Changing a minibinder against a Campylobacter C_GCAxxG_C_C family protein

The target, a C_GCAxxG_C_C family protein from Campylobacter: MKNRAKLEVTEIANKFSQINCAQILFERYAQDINMDPKAAVNLGSGLGGGLREALTCDAYLASVLILGAKFGGDKEKFEAKLSEFKEKFQHKWNSKICKEILGYDLSKPEEMKTIQEKGLFGTICPCVVKDCIEILDEIIE

The starting binder, 86 residues long: GEALERIEIAIEERIIALFEQIDKLADMLERVNNAPGDDEDDAFKAAVREKLMEKIAPLARERIALFQALRIVRELRREEEERESQ

Predicted starting complex, target first:
């Protein structure tokens, strides 16, 4: 049984000054996937801002990759875990698309300015990461 | 017809209201983030920030669901207009 401390949404938000959504998740689950924490954080460096194009949410992508690293050796188990994650995430957010979650398209300079002025990266995105953590903790345990 | 149009307008109006509500909460959060404070004030600010973020999240989720509903309504209206254009 894992006794990992829960992260509050404000603690997650504070990390955004240093690392992105994917890096936060990879760091947290590094031991579960038998990976050095620093290497896991570096793995997430290429993600961020929906692949910097406001596409698929990086928290969602990182979660899928974590499940693959943990369960990918057993195809049936992995597919079951992946389906469970997708269902639970869809139920909470109804979208895995970065610009739909934020309400603005960060790939458009004017909308990126709006996101920054309104502080949406530090308010909405941490909530998505927290929900991913809650789902992953249920699925991995 | 007119039922689908009224539904579309109602969804659009709620989406606009959700953007406004999120904006107001985000503004409040920014003011809290910028307020000066010591260690005890920092713990209080963290609690207020958390509560504001917890209020924003469900509004953002509702907005997503309404955009999805809006797409459906608009497609249904387009199909209805095509049938009526014969």
């Amino acid at each position: 049984m894992k006794n990992r401390a829960k992260l509050e949404v404000t603690e997650i938000a504070n990390k955004f000054s240093q690392i992105n959504c994917a890096q936060i998740l990879f760091e947290r689950y590094a031991q579960d996937i038998n990976m050095d924490p620093k290497a896991a954080v570096n793995l997430g460096s290429g993600l961020g801002g929906g692949l910097r194009e406001a596409l698929t949410c990086d928290a969602y992508l990182a979660s899928v990759l974590i499940l693959g690293a943990k369960f990918g050796g057993d195809k049936e188990k992995f597919e079951a875990k992946l389906s469970e994650f997708k269902e639970k995430f869809q139920h909470k957010w109804n979208s895995k698309i970065c610009k739909e979650i934020l309400g603005y398209d960060l790939s458009k300079p004017e909308e990126m300015k709006t996101i920054q002025e309104k502080g949406l990266f530090g308010t909405i995105c941490p909530c998505v990461v927290k929900d991913c953590i809650e789902i992953l903790d249920e699925i991995i345990e | 017809g007119e039922a689908l149009e009224r539904i579309e307008i109602a969804i659009e109006e709620r989406i606009i209201a959700l953007f406004e509500q999120i904006d107001k909460l985000a503004d409040m959060l920014e003011r809290v983030n910028n307020a000066p404070g010591d260690d005890e004030d920092d713990a209080f600010k963290a609690a207020v920030r958390e509560k504001l973020m917890e209020k924003i999240a469900p509004l953002a989720r509702e907005r997503i669901a309404l955009f999805q509903a809006l797409r459906i309504v608009r497609e249904l209206r387009r199909e209805e207009e095509e049938r009526e254009s014969q």

The site is mostly helical. On the target it includes E8 to N14, the stretch from K92 to Y104, and K118 to D131, with hydrophobic side chains lying among charged ones. The binder meets it chiefly through helix 2, with additional contacts from helix 1. All structures and binding effects here come from computed models of the complex, not from measurement. Each round changes the best design so far, called the reference, and is compared with it.

Round 1. D23T/R49E lowers predicted affinity. In the reference, binder D23 forms a salt bridge with target K118, while R49 lies against target T10 and hydrogen-bonds to N14. The variant cannot be placed reliably, and either loss could be responsible.

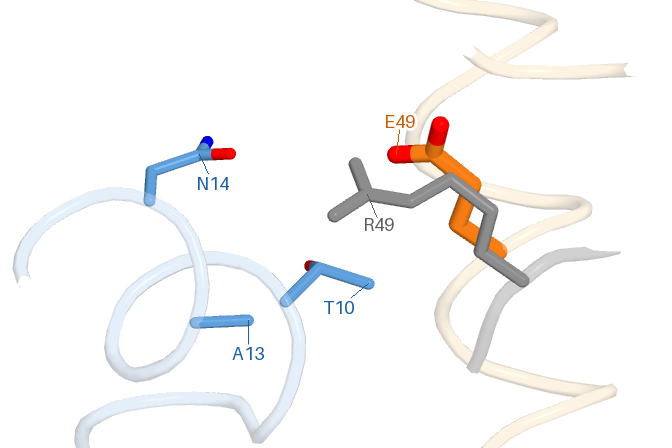
R49E beside target T10, A13 and N14, with the old side chain gray, the new one orange and target residues blue. These views use one predicted model apiece and draw its polar contacts as dashes; the text counts only contacts that most of the models share.

Round 2. R61A is a poorer predicted binder. The arginine rests on target K92 and W93, hydrogen-bonds to the K92 backbone and pairs with D131. Alanine has neither its reach nor its charge, which probably explains why the modelled complex becomes uncertain.

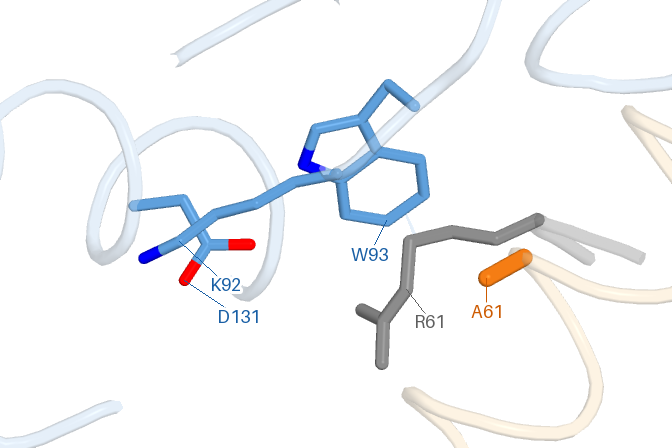
R61A with target K92, W93 and D131.

Round 3. With E50K/Q68Y, predicted affinity is higher. Binder E50 sat close to target E8, acid against acid, and lysine turns this into a salt bridge. Y68 hydrogen-bonds to target E100, replacing the bond from Q68 to the N94 backbone, and binder I56 gains contact with target T123. Relief of repulsion is a plausible cause, though neither change is tested alone. The variant becomes the reference.

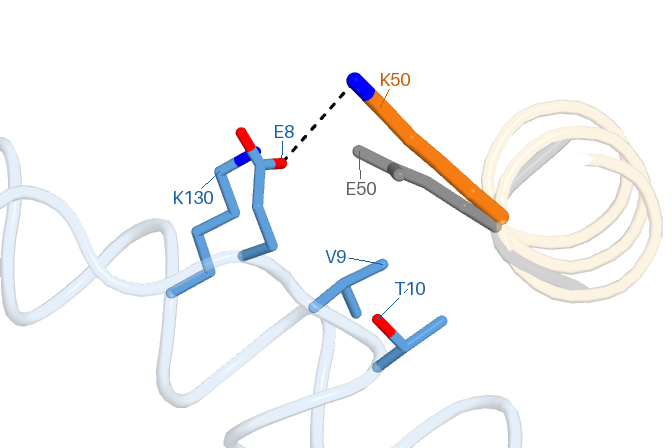
E50K with target E8, V9, T10 and K130.

Round 4. A57E makes a poorer predicted binder. The alanine fits against target W93 and C127, where a larger, charged group is likely hard to accommodate. No dependable binding arrangement emerges.

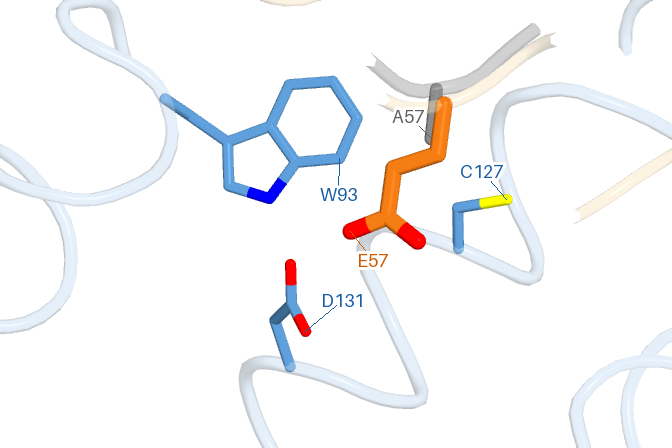
A57E with target W93, C127 and D131.

Round 5. Predicted affinity is far lower for D23V/R61E/Y68S. Valine cannot pair with target K118, serine is probably too short to reach E100, and glutamate puts negative charge near D131 in place of the arginine that lay on K92 and W93. Without a trustworthy model of the complex, these remain inferences.

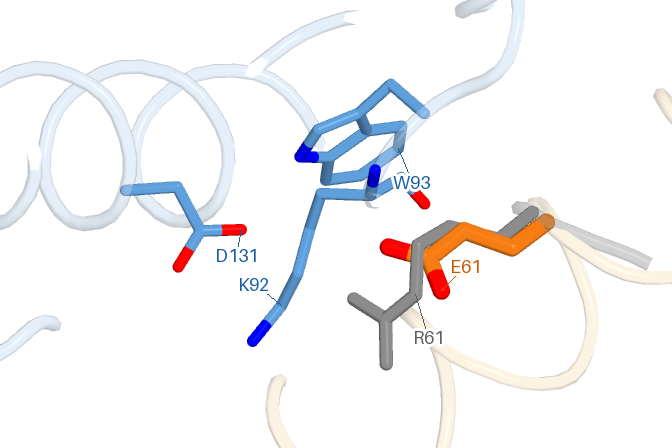
R61E laid onto the earlier design's pose, with target K92, W93 and D131.

Round 6. R49T is a poorer predicted binder, and its position on the target is uncertain. A short, branched threonine presumably cannot both cover target T10 and reach N14 as arginine does.

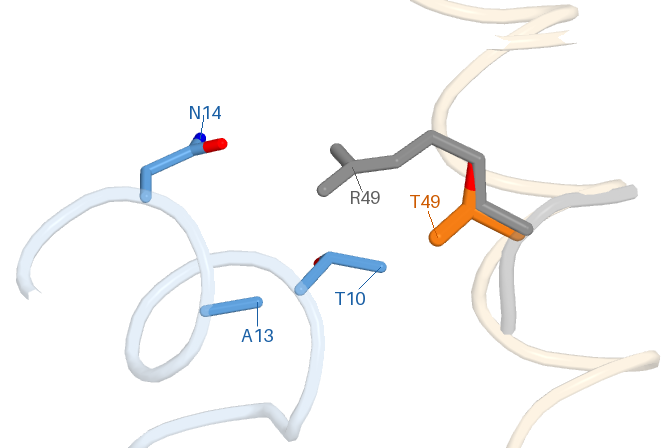
R49T with target T10, A13 and N14.

Round 7. I64S gives far higher predicted affinity. Isoleucine touched target W93, N94, S95, E100 and I101. Serine retains W93 and I101 and adds a hydrogen bond to the W93 backbone. Nearby, binder A60 meets target W93, A65 meets N94, and R61 regains its salt bridge with D131, although R61 and R63 lose their bonds to the backbone of target K92 and I101. The smaller side chain may let the helix settle closer while satisfying an exposed backbone group. This variant is the new reference.

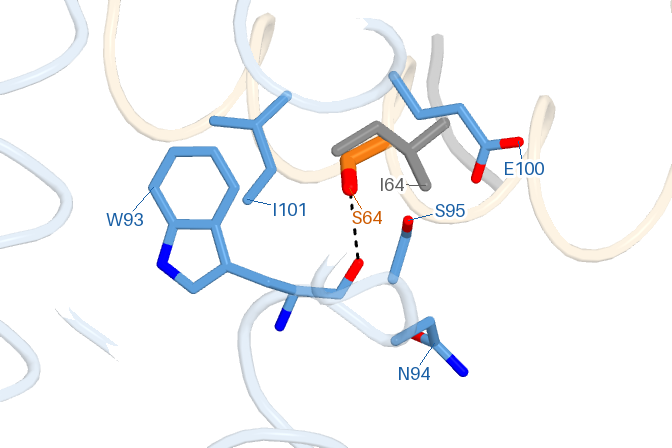
I64S with target W93, N94, S95, E100 and I101.

Round 8. M53Q/A65K has lower predicted affinity. Glutamine bonds to the backbone of target G122 but gives up methionine's contacts with T10, A13 and P126. K65 bonds to the target H91 backbone and touches K92 and N94. Meanwhile, the salt bridges to target K118 and E8 disappear, as does the contact of binder I56 with T123. The new hydrogen bonds apparently do not repay these losses.

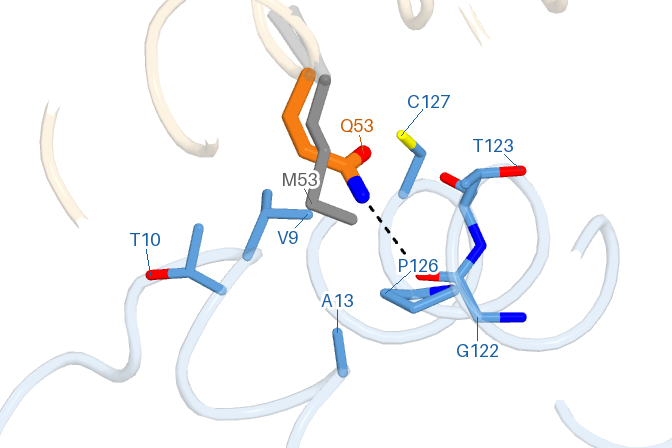
M53Q with target V9, T10, A13, G122, T123 and P126.

Round 9. R61M/F67Y/Y68D is a far poorer predicted binder, with no well-defined complex. Methionine cannot keep the salt bridge to target D131. Binder F67 lay on target E100 and Y68 now on N94, so an aspartate at 68 also brings negative charge near the acidic E100. The effects cannot be separated.

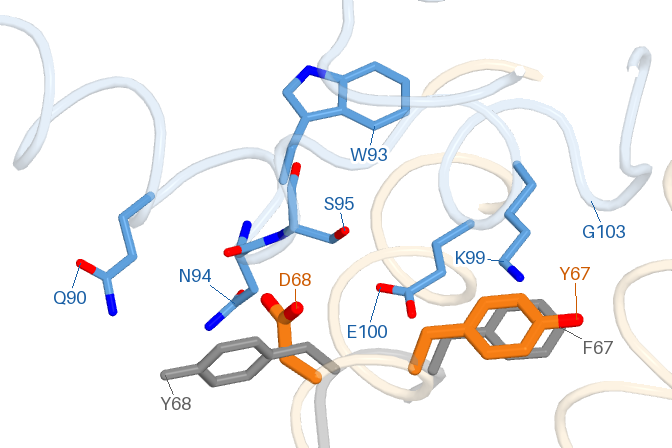
Y68D and F67Y laid onto the earlier design's pose, with target N94, S95, K99 and E100.

Round 10. For A26F/A46V/R63K, predicted affinity is far lower. Binder A26 only grazed target K118 and L120, and A46 grazed T10, so larger groups could crowd the interface. Lysine keeps the charge of R63 but may not reproduce its hydrogen bond to the target L102 backbone. The model is too uncertain to decide among these causes.

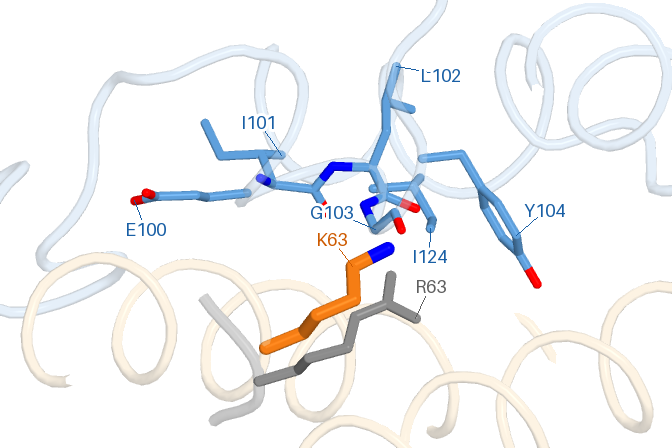
R63K laid onto the earlier design's pose, with target E100, I101, L102 and G103.

Round 11. R63E/Y68D also gives a far poorer predicted binder that cannot be placed with confidence. Glutamate cannot donate the hydrogen bond that R63 made to target L102, and aspartate removes the ring that covered N94. Both add negative charge near target E100, which may compound the loss.

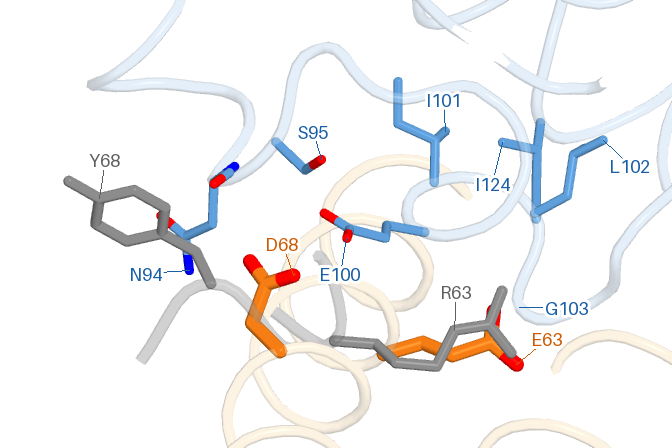
Y68D and R63E with target N94, S95, E100, I101 and L102.

Round 12. D23E/L29F/R49Q leaves predicted affinity about the same. Binder E23 preserves the salt bridge to target K118 and the hydrogen bond to Y104, and F29 touches T123 as leucine did. Q49 loses the bond to target N14 and scarcely reaches T10, while binder E30 gains contact with target G119 and R63 bonds again to the I101 backbone. Gains may offset losses, and the reference is kept.

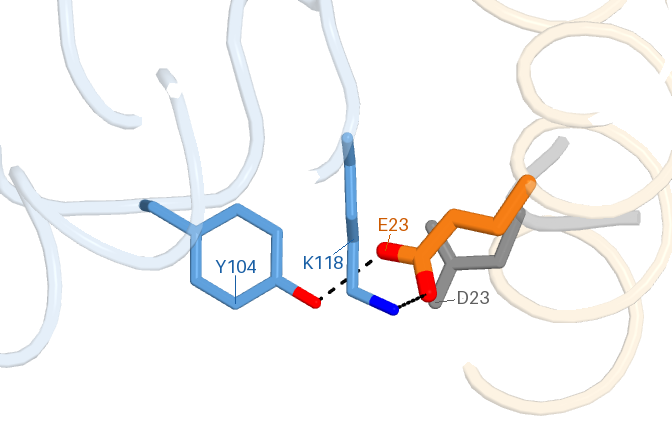
D23E with target Y104 and K118.

Round 13. D27E/R49D/Y68L is a far poorer predicted binder. Position 27 loses a faint contact with target K118, D49 drops the bond to N14 and hardly meets T10, and L68 only brushes N94. Binder M53 also loses target T10, A13 and P126, suggesting that helix 2 sits less snugly.

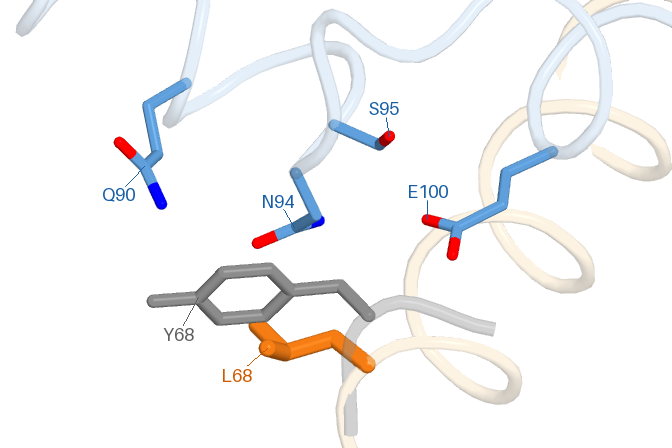
Y68L with target Q90, N94, S95 and E100.

Round 14. E30Y makes predicted affinity far lower. The glutamate only skimmed target E117, K118 and G119, and tyrosine finds no steady partner. Binder Y68 also loses target N94. These small shifts do not explain so large a drop.

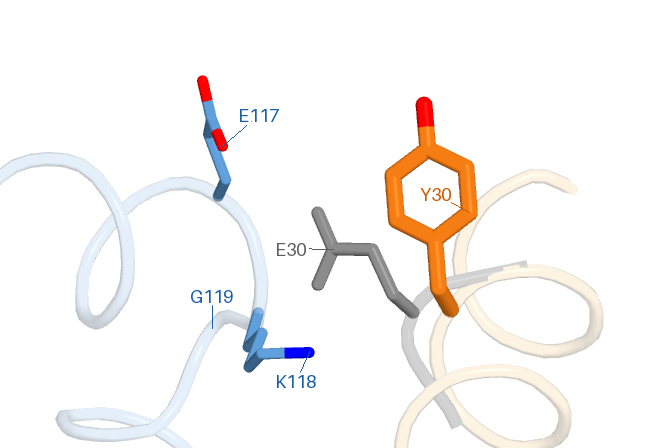
E30Y with target E117, K118 and G119.

Round 15. D39L/I56V/F67K yields a far poorer predicted binder with no reliable placement. Binder D39 had no lasting target contact, I56 leaned on target T123, and F67 on E100. Shortening residue 56 could loosen the packing, but the cause is unresolved.

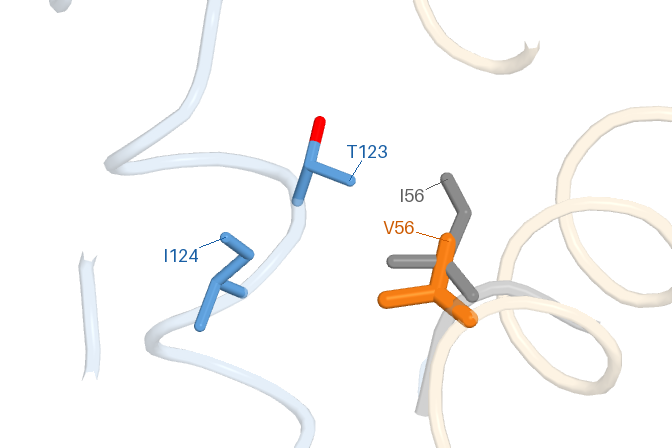
I56V laid onto the earlier design's pose, with target T123 and I124.

Round 16. With F67N, predicted affinity is essentially unchanged. Asparagine still touches target E100 and adds a hydrogen bond to its backbone, while binder Y68 gains contact with target S95. An aromatic ring seems unnecessary at 67. The reference stands.

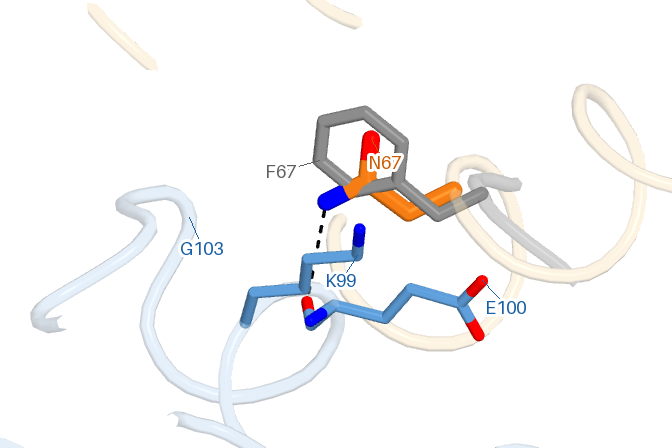
F67N with target K99, E100 and G103.

Round 17. F19T/A26L/F67N is a better predicted binder. T19 gives up most of the phenylalanine's contact with target G103 and Y104, L26 reaches T123, and N67 again bonds to the E100 backbone. Binder K50 lies closer against target E8, while D23 loses its packing on K118 and R49 loses T10 and N14. Because F67N alone was neutral, the gain probably involves the helix 1 changes, perhaps the added hydrophobic contact of L26. All three changes enter the reference.

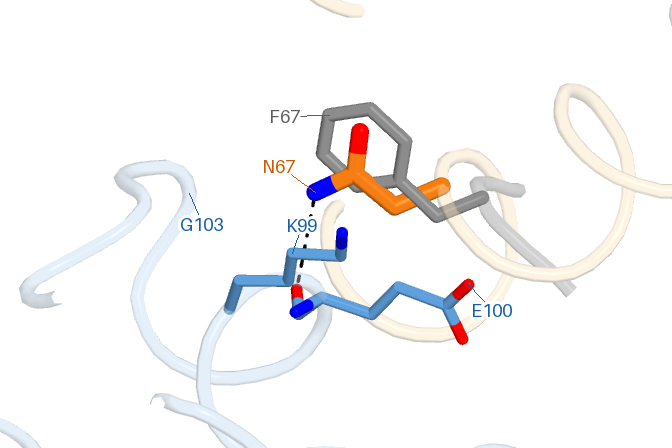
F67N with target K99, E100 and G103.

Round 18. A35M/M53L/A69R raises predicted affinity. Leucine keeps methionine's contacts with target V9 and T123 and exchanges A13 and P126 for T10. Binder M35, in a loop, has no steady target contact, R69 just reaches target N94, and K50 no longer packs on E8. L53 is the likeliest contributor, but it is not tested alone. The variant becomes the reference.

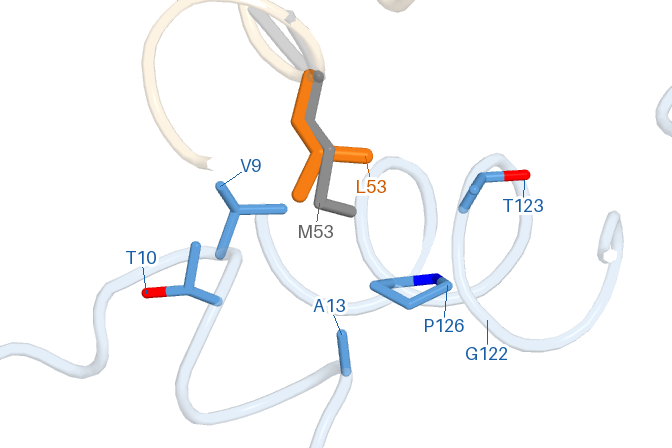
M53L with target V9, T10, A13, T123 and P126.

The best design overall carries F19T/A26L/A35M/E50K/M53L/I64S/F67N/Q68Y/A69R. It is a far better predicted binder than the start, and its interface is modelled with confidence.

Its sequence: GEALERIEIAIEERIIALTEQIDKLLDMLERVNNMPGDDEDDAFKAAVRKKLLEKIAPLARERSALNYRLRIVRELRREEEERESQ

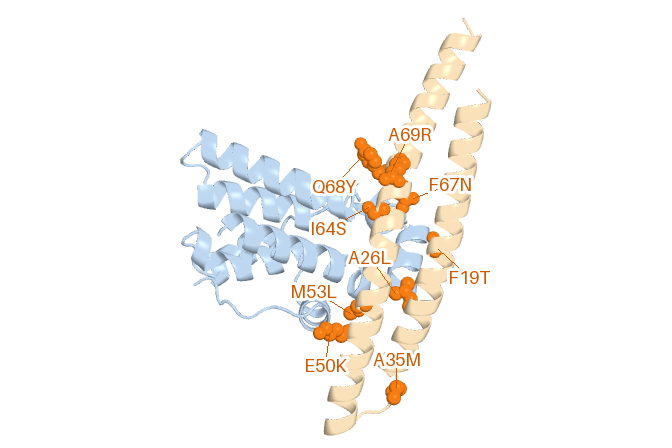
The whole final complex, with the target pale blue, the binder pale orange and side chains that differ from the start as orange spheres.

The predictions favor a binder whose helix 2 presents small residues to the region around target W93. Alanines at 57 and 60 fit against target C127, W93 and I124, and serine at 64, the clearest single gain, bonds to the W93 backbone. Hydrophobic residues at binder positions 53 and 26, both leucine in the final design, cover target V9, T10, L120 and T123.

Around this center, the models favor complementary charges: binder R61 with target D131, K50 with E8, R71 with E100, and an acid at 23 with K118. Binder R63 bonds to the target L102 backbone, Y68 lies by N94 and S95, and position 67 accepts phenylalanine or asparagine. Arginine is preferred to threonine at 49, and its contacts with target T10 and N14 return in the final model, although some designs fare well without them.

The single changes that the predictions argue against are glutamate at 57, alanine at 61, threonine at 49 and tyrosine at 30. Acids at 49, 61, 63 and 68 also appear only in poorer predicted binders, though always alongside other changes.